# Nanobody design against L-dopachrome isomerase from Unionidae

Target sequence, possibly one domain of the protein: MTLTHVTVVLRTNVPPESIQKEFLSKMTTFISNLFGAETGNVVVELHTNIQMMRAGSTSPMINMNVHHNSDKVGTAKVELAGSIAQFLSREISMPFDRTQVLFFDTRKCS

Starting nanobody, numbered sequentially rather than by an antibody scheme: QVQLQESGGGLVQPGGSLRLSCAASGTDVDDYGMGWYRQAPGKERELVASIFFLDYTKYAESVEGRFTISRDNVKNTLYLQMNSLKPEDTAMYYCRDFFSLSWGQGTQVTVSS

In silico complex, binder last:
Amino acid sequence: MTLTHVTVVLRTNVPPESIQKEFLSKMTTFISNLFGAETGNVVVELHTNIQMMRAGSTSPMINMNVHHNSDKVGTAKVELAGSIAQFLSREISMPFDRTQVLFFDTRKCS
Amino acid sequence: QVQLQESGGGLVQPGGSLRLSCAASGTDVDDYGMGWYRQAPGKERELVASIFFLDYTKYAESVEGRFTISRDNVKNTLYLQMNSLKPEDTAMYYCRDFFSLSWGQGTQVTVSS
């Protein structure tokens, strides 16, 4: 049985003051539960104050890359991206339609 | 353990209406997003409508303007109001929780004259 590992990298143009200090631990718990991964196997990397533009606008936005070795993603990228976008909307008020989530299977990258 | 139970399908004439229900347990209908899917014979299951936080909704192009997804947090139930039904809407309809990726067992909708 292969242990599930997930590394998420978030890039956003909002300032760090807009993000609660518990965000890293809340995201860790959320990803752990979403993928069935132990929290020790989850990495969360947050980058704030990034110069970003989408569709000609610098309004709040976030790009999130999910690096994983999980079969759960499979054909459910839209559903899982939606769950993540909902979490971000709830926790940091990120607009749902300005959140991008991409999935990368690490078993295919080595 | 997430359990989803669909109901409200049936036989209806073109132009008619149906309301589908999906009773949920083991998850809250407003936690992580949910959706309605359909599968016609010989075709892949397709997402028809989805609902997220603050009632942010999305629809497949083929049903936009005719179908409405909604939820009742007190009854923990997801709904699909289907109006102006067409024969091409004939399918088995399923609800799905986007966190667990669980499916219901489905409810049949048949639109024929």

All structures and binding outcomes here were predicted by a model, not measured.

## Step 1: G33T and S100I

The starting nanobody served as the first baseline. Its G33, in CDR1, grazed target Q86, and its S100, in CDR3, grazed target K72. G33T and S100I together were predicted to diminish binding sharply. The model could not place the variant reliably. Either larger, β-branched side chain may have crowded the interface or altered its loop.

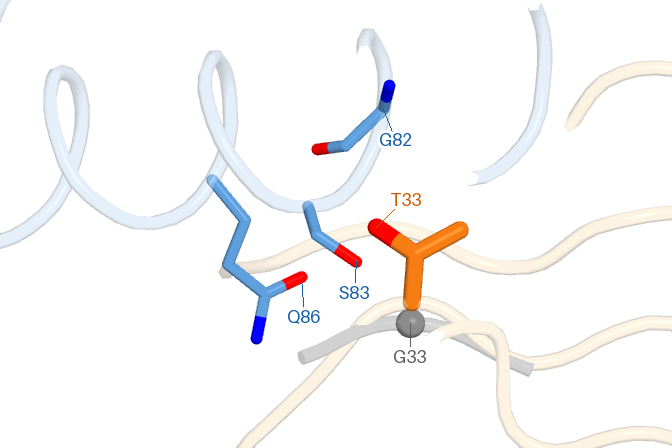
G33T overlaid on the earlier design's pose near target G82, S83 and Q86, with the old side chain gray, the new one orange and the target blue. Each close-up shows one of several predicted models, with close polar atoms joined by dashes; the description keeps to bonds found in a majority of the models.

## Step 2: D30E, F99S and S100T

D30E lengthened a CDR1 residue whose backbone hydrogen-bonded to target Q86 and R90. In CDR3, F99S replaced a ring resting on target F30, N33 and L34 (its backbone bonded to K72), and S100T enlarged its neighbor. The result was a large predicted loss, with no dependable pose. Serine cannot cover a hydrophobic patch as phenylalanine does, making F99S a plausible but unproven cause.

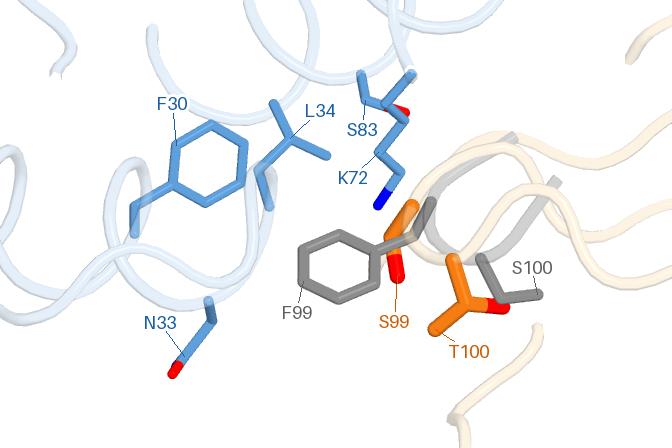
F99S and S100T with target F30, N33, L34, K72 and S83.

## Step 3: F52L, Y56F and L101I

In CDR2, F52 lay against target G82 and F96, and Y56 against target F96 and D97. CDR3's L101 nestled among target K72, A76, E79 and L80. With F52L, Y56F and L101I, the nanobody was much less likely to bind, by the model, and its position became uncertain. All three replacements were hydrophobic, suggesting that exact shape, or the tyrosine hydroxyl, mattered somewhere among them.

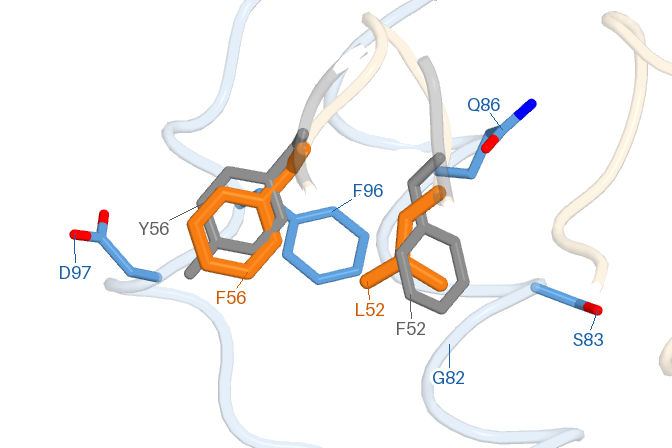
F52L and Y56F overlaid on the earlier design's pose, with target G82, S83, Q86, F96 and D97.

## Step 4: F98Y and F99S

F98Y added a hydroxyl to a CDR3 ring that leaned on target E79, while that residue's backbone hydrogen-bonded to target S83. F99S again removed the ring beside target F30, N33 and L34. Predicted binding fell steeply, and no trustworthy complex emerged. Sharing F99S with step 2 strengthened the suspicion that this ring was needed, though F98Y could also have contributed.

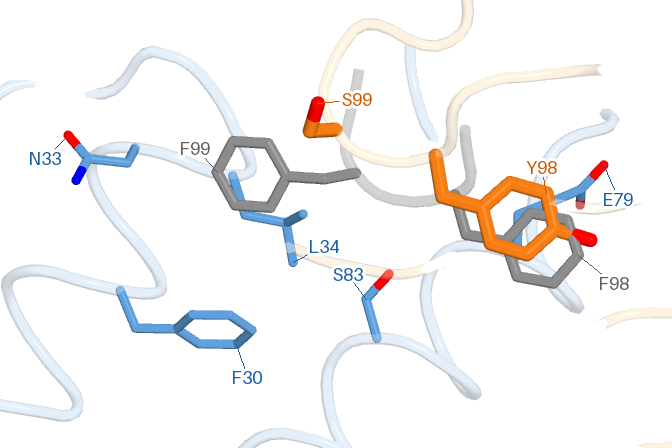
F98Y and F99S with target F30, N33, L34, E79 and S83.

## Step 5: D31R

D31R reversed the charge of a CDR1 residue that made a salt bridge with target R90 and backbone hydrogen bonds to target Q86 and R90. Predicted binding was essentially unchanged, so the baseline stayed. R31 lost the salt bridge but kept the backbone bonds, implying that the main chain mattered more here than the charge.

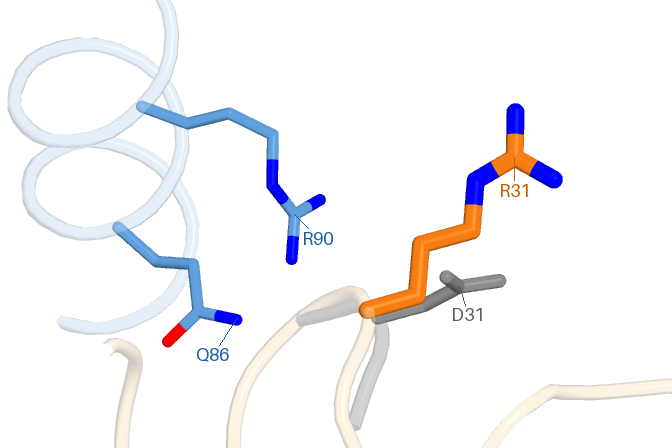
D31R beside target Q86 and R90.

## Step 6: Y32S and F53Y

Y32S shrank a CDR1 residue that contacted target F30 and bonded through its backbone to target S83. F53Y added a hydroxyl to a CDR2 ring lying along target Q86, S89 and R90, with a backbone bond to Q86. The pair was predicted to boost binding and became the baseline.

Y53 kept the old contacts, while S32 only brushed target Q86. Binder R96, the salt-bridge partner of target E79, now also packed against it, and binder D30 lost its backbone bonds. Removing the bulky Y32 may have let the loops settle differently, but neither edit was tested alone.

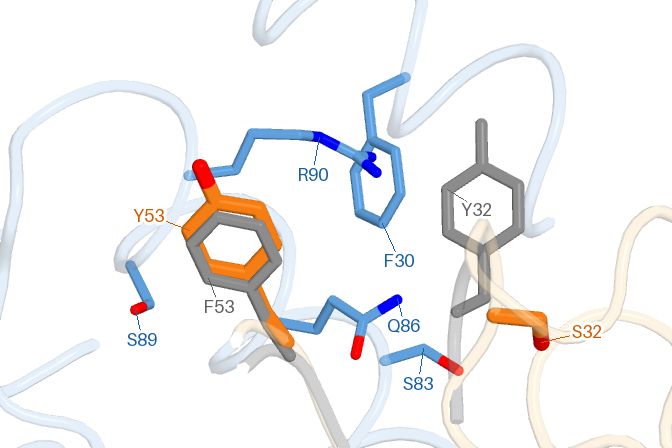
Y32S and F53Y with target F30, S83, Q86, S89 and R90.

## Step 7: D31E, F52Y and L101M

This step combined D31E, at a residue backbone-bonded to target Q86; F52Y, at the ring on target G82 and F96; and L101M, at the leucine among target K72, A76, E79 and L80. The model predicted a large loss.

E31 added a backbone bond to target R90 and Y52 kept the same partners, but M101 no longer reached target L80. Binder R96 also lost its packing on target E79, and binder F99 its bond to target K72. These losses clustered in CDR3, pointing tentatively to the methionine.

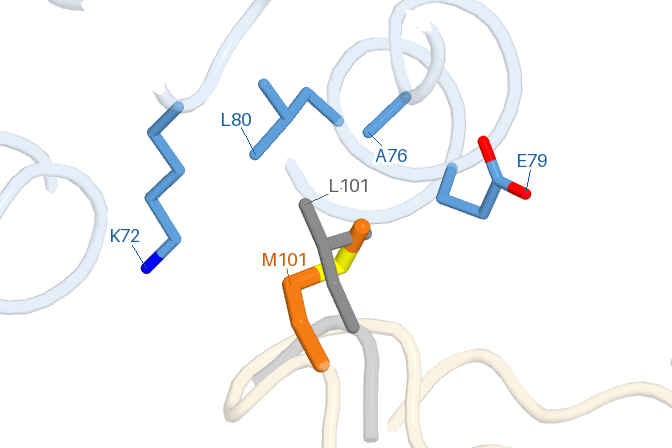
L101M with target K72, A76, E79 and L80.

## Step 8: Y53W and F98T

Y53W enlarged the ring along target Q86, S89 and R90, and F98T replaced the ring on target E79 with a short polar side chain. The variant was far less likely to bind, by the model, which found no convincing placement. Tryptophan may have been too bulky against the helix, threonine too small to cover E79, or both.

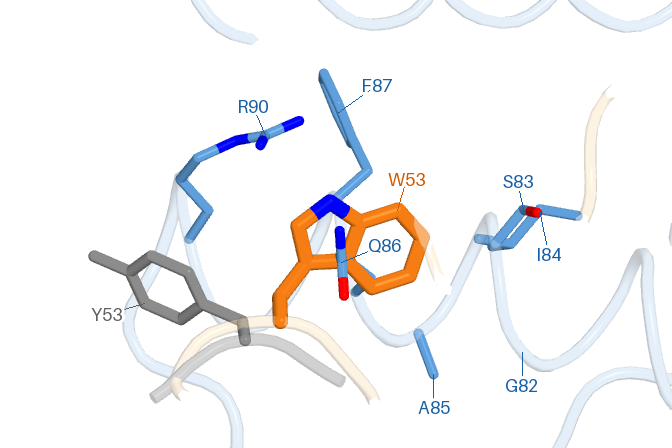
Y53W overlaid on the earlier design's pose, with nearby target residues including G82, Q86 and R90.

## Step 9: Y53I and Y56R

Both edits removed CDR2 tyrosines: Y53I the one beside target Q86, S89 and R90, and Y56R the one on target F96. Together they were predicted to diminish binding.

I53 kept its predecessor's contacts and reached target F96, while R56 stayed on F96 and formed a salt bridge with target D97. Binder R96 stopped packing on target E79. The contacts did not clearly explain the loss, and a new salt bridge was evidently no guarantee of a gain.

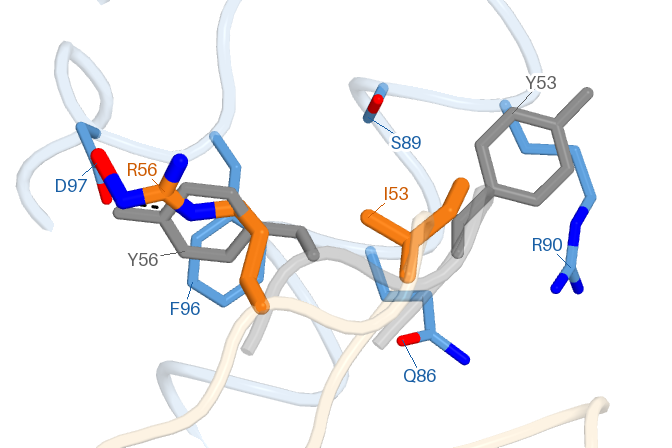
Y53I and Y56R with target Q86, S89, R90, F96 and D97.

## Step 10: F52Y and L54N

F52Y, at the ring on target G82 and F96, was paired with L54N, at a CDR2 position with no consistent target contact. Predicted binding held about level, and neither edit was kept. Y52 packed as phenylalanine had, and N54 likewise made no steady contact. The hydroxyl appeared tolerated, making F52Y an unlikely cause of the loss in step 7.

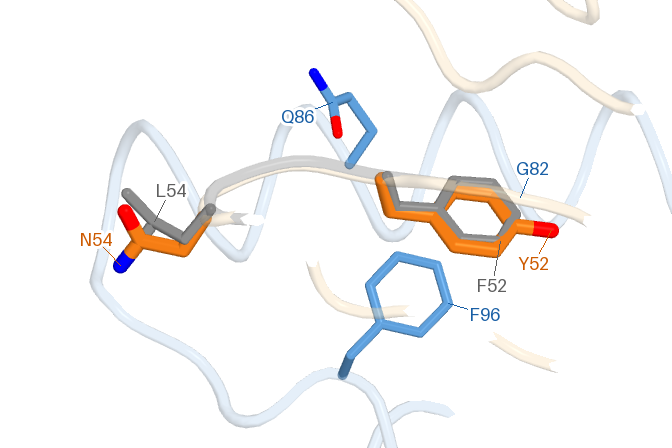
F52Y and L54N with target G82, Q86 and F96.

## Step 11: D30N, Y56T and L101K

D30N neutralized a residue that now only skimmed target Q86, Y56T removed the ring on target F96, and L101K put a charge among target K72, A76, E79 and L80. A large predicted loss followed, without a reliable pose. Lysine near target K72 and L80 could have been unfavorable despite the nearby E79, and threonine probably covered F96 poorly.

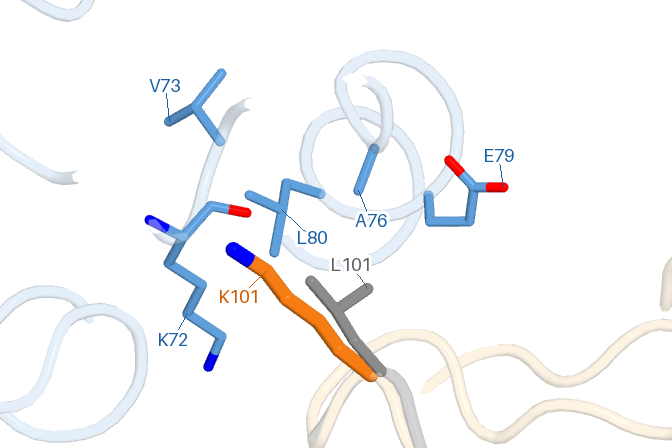
L101K overlaid on the earlier design's pose, with target K72, V73, A76, E79 and L80.

## Step 12: V29I, G33P and F52Y

In CDR1, V29I changed a residue with no lasting target contact, and G33P replaced the glycine grazing target Q86. F52Y again altered the ring on target G82 and F96. This set brought a predicted gain and became the baseline.

P33 packed against target S83 and Q86, while I29 made no steady contact and Y52 kept the same partners. Proline may have both filled space and stiffened the loop, in a way the threonine of step 1 might not. It was the likeliest contributor, though it was not isolated.

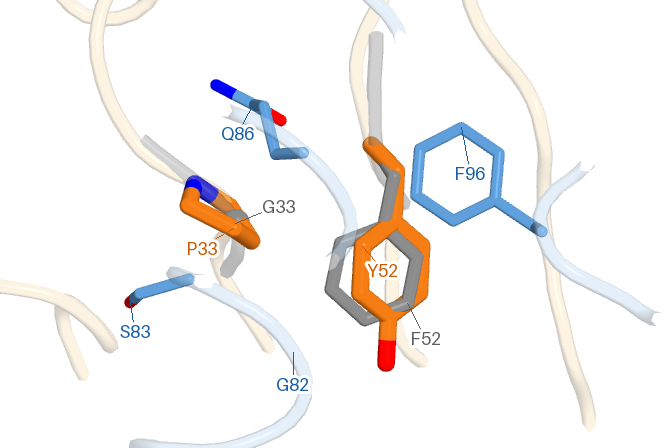
G33P and F52Y with target G82, S83, Q86 and F96.

## Step 13: S32L and F98Y

S32L enlarged the serine that brushed target Q86, and F98Y modified the ring on target E79. The pair was predicted to diminish binding greatly.

Both new residues kept their predecessors' contacts, but binder Y53 lost touch with target S89, and binder F99 lost the backbone bond it had been making to target S83. Added bulk may have shifted the loops, although these small changes hardly accounted for so large a drop.

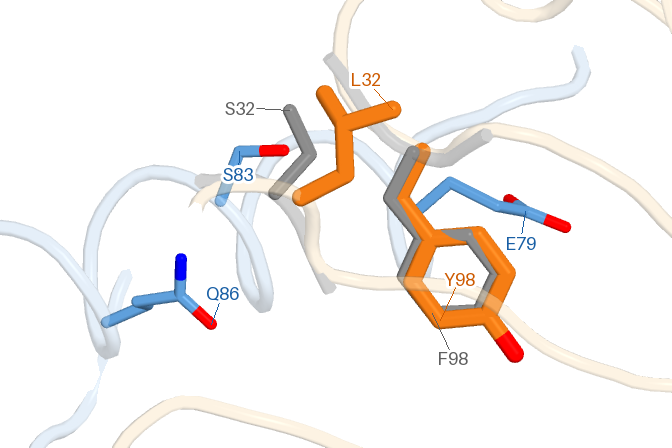
S32L and F98Y with target E79, S83 and Q86.

## Step 14: Y52S, Y56M and L101W

Y52S and Y56M removed both rings contacting target F96, the first of which also covered target G82. L101W enlarged the leucine then touching target A76, E79 and L80. By the model, binding became much less likely, and no pose was credible. Lost aromatic packing in CDR2 and crowding by tryptophan were both reasonable explanations.

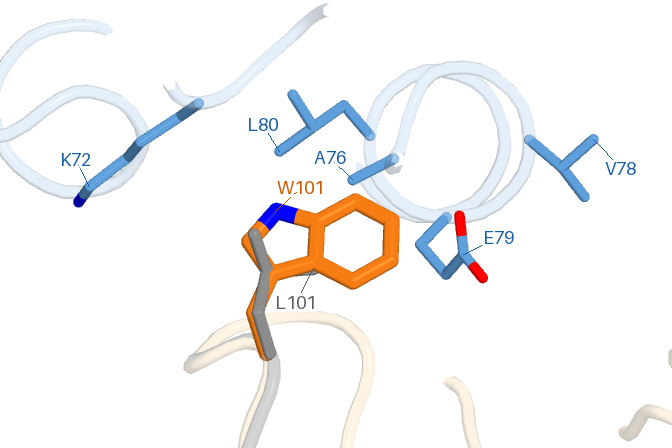
L101W overlaid on the earlier design's pose, with target K72, A76, V78, E79 and L80.

## Step 15: D31N, F98R and F99L

D31N changed the residue backbone-bonded to target Q86. F98R and F99L replaced the rings on target E79 and on target F30, N33 and L34, at positions whose backbones bonded to target S83. The predicted loss was large, and the placement unresolved. Since position 31 had tolerated arginine, the missing CDR3 rings were the likelier cause, even though R98 could in principle have paired with target E79.

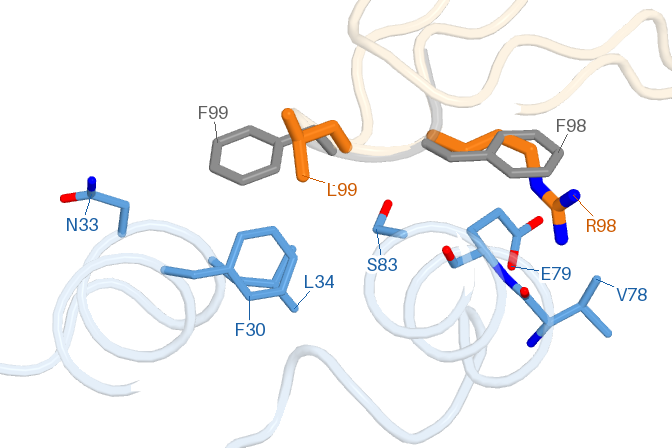
F98R and F99L overlaid on the earlier design's pose, with target residues including F30, L34, E79 and S83.

## Step 16: Y53D

Y53D put a short acid in place of the ring along target Q86, S89 and R90. This single edit was predicted to boost binding and was carried into the baseline.

D53 formed a salt bridge with target R90, kept its packing and backbone bond with Q86, and traded contact with S89 for F96. Pairing with the arginine's charge apparently served better than laying a ring against it.

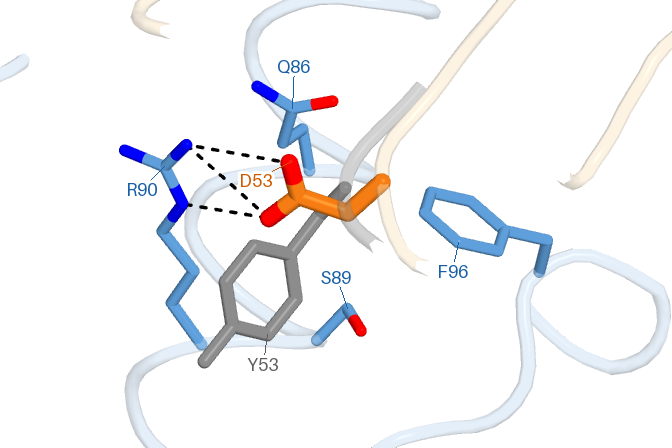
Y53D with target Q86, S89, R90 and F96.

## Step 17: L101M

L101M, this time alone, replaced the leucine among target K72, A76, E79 and L80. Predicted binding dropped sharply, and the edit was not kept.

M101 retained the other partners but lost target E79, and binder framework residue Y37 also stopped packing on E79. Branched leucine probably filled this site better than the longer, flexible methionine. The edit could have been enough to explain step 7 too.

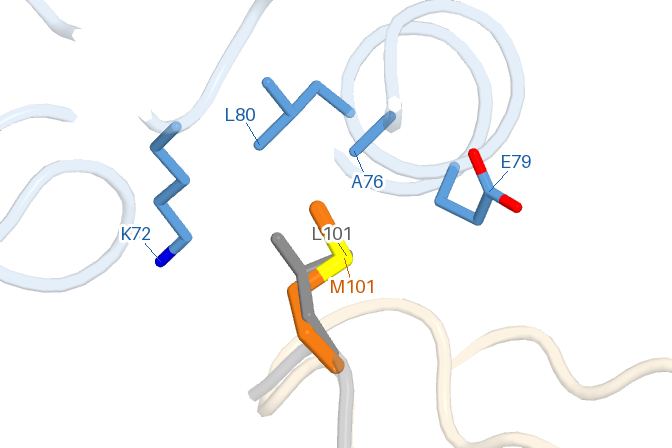
L101M with target K72, A76, E79 and L80.

## The best design and what the target wants

The best design came from step 16 and differed from the start by V29I, Y32S, G33P, F52Y and F53D. It had a confidently modelled interface and was much more likely to bind than the start, by the model.

Final sequence: QVQLQESGGGLVQPGGSLRLSCAASGTDIDDSPMGWYRQAPGKERELVASIYDLDYTKYAESVEGRFTISRDNVKNTLYLQMNSLKPEDTAMYYCRDFFSLSWGQGTQVTVSS

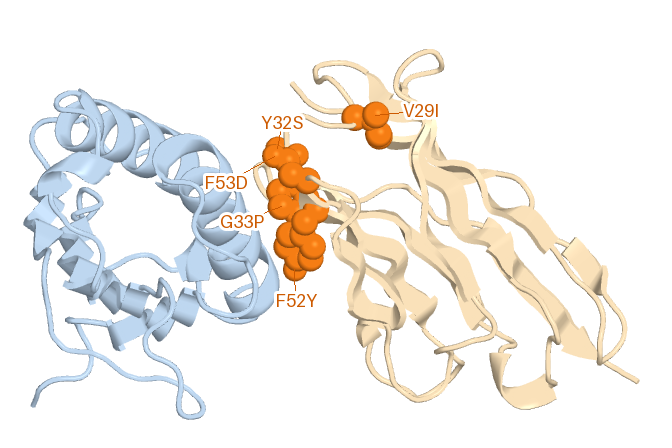
The final complex, with the target pale blue, the nanobody pale orange and side chains that differ from the start as orange spheres.

In CDR3, the predictions favored leucine at 101, against target K72, A76, E79 and L80, and phenylalanines at 98 and 99, against target E79 and the F30, N33 and L34 patch. Every variant altering one of these was a large predicted loss, though only L101M was tested alone. Binder Y37 and R96 held target E79 through a hydrogen bond and a salt bridge, and were never varied.

In CDR2, the model favored aspartate at 53, opposite target R90, and aromatic rings at 52 and 56, around target F96. Either phenylalanine or tyrosine suited 52. In CDR1, serine at 32 and proline at 33, the latter against target S83 and Q86, each arrived in a predicted gain shared with other edits. Position 31 seemed to contribute mainly through its backbone.

The predictions argued against methionine at 101 and, less directly, against other replacements for that leucine, removing the rings at 52, 56, 98 or 99, and adding a hydroxyl at 98.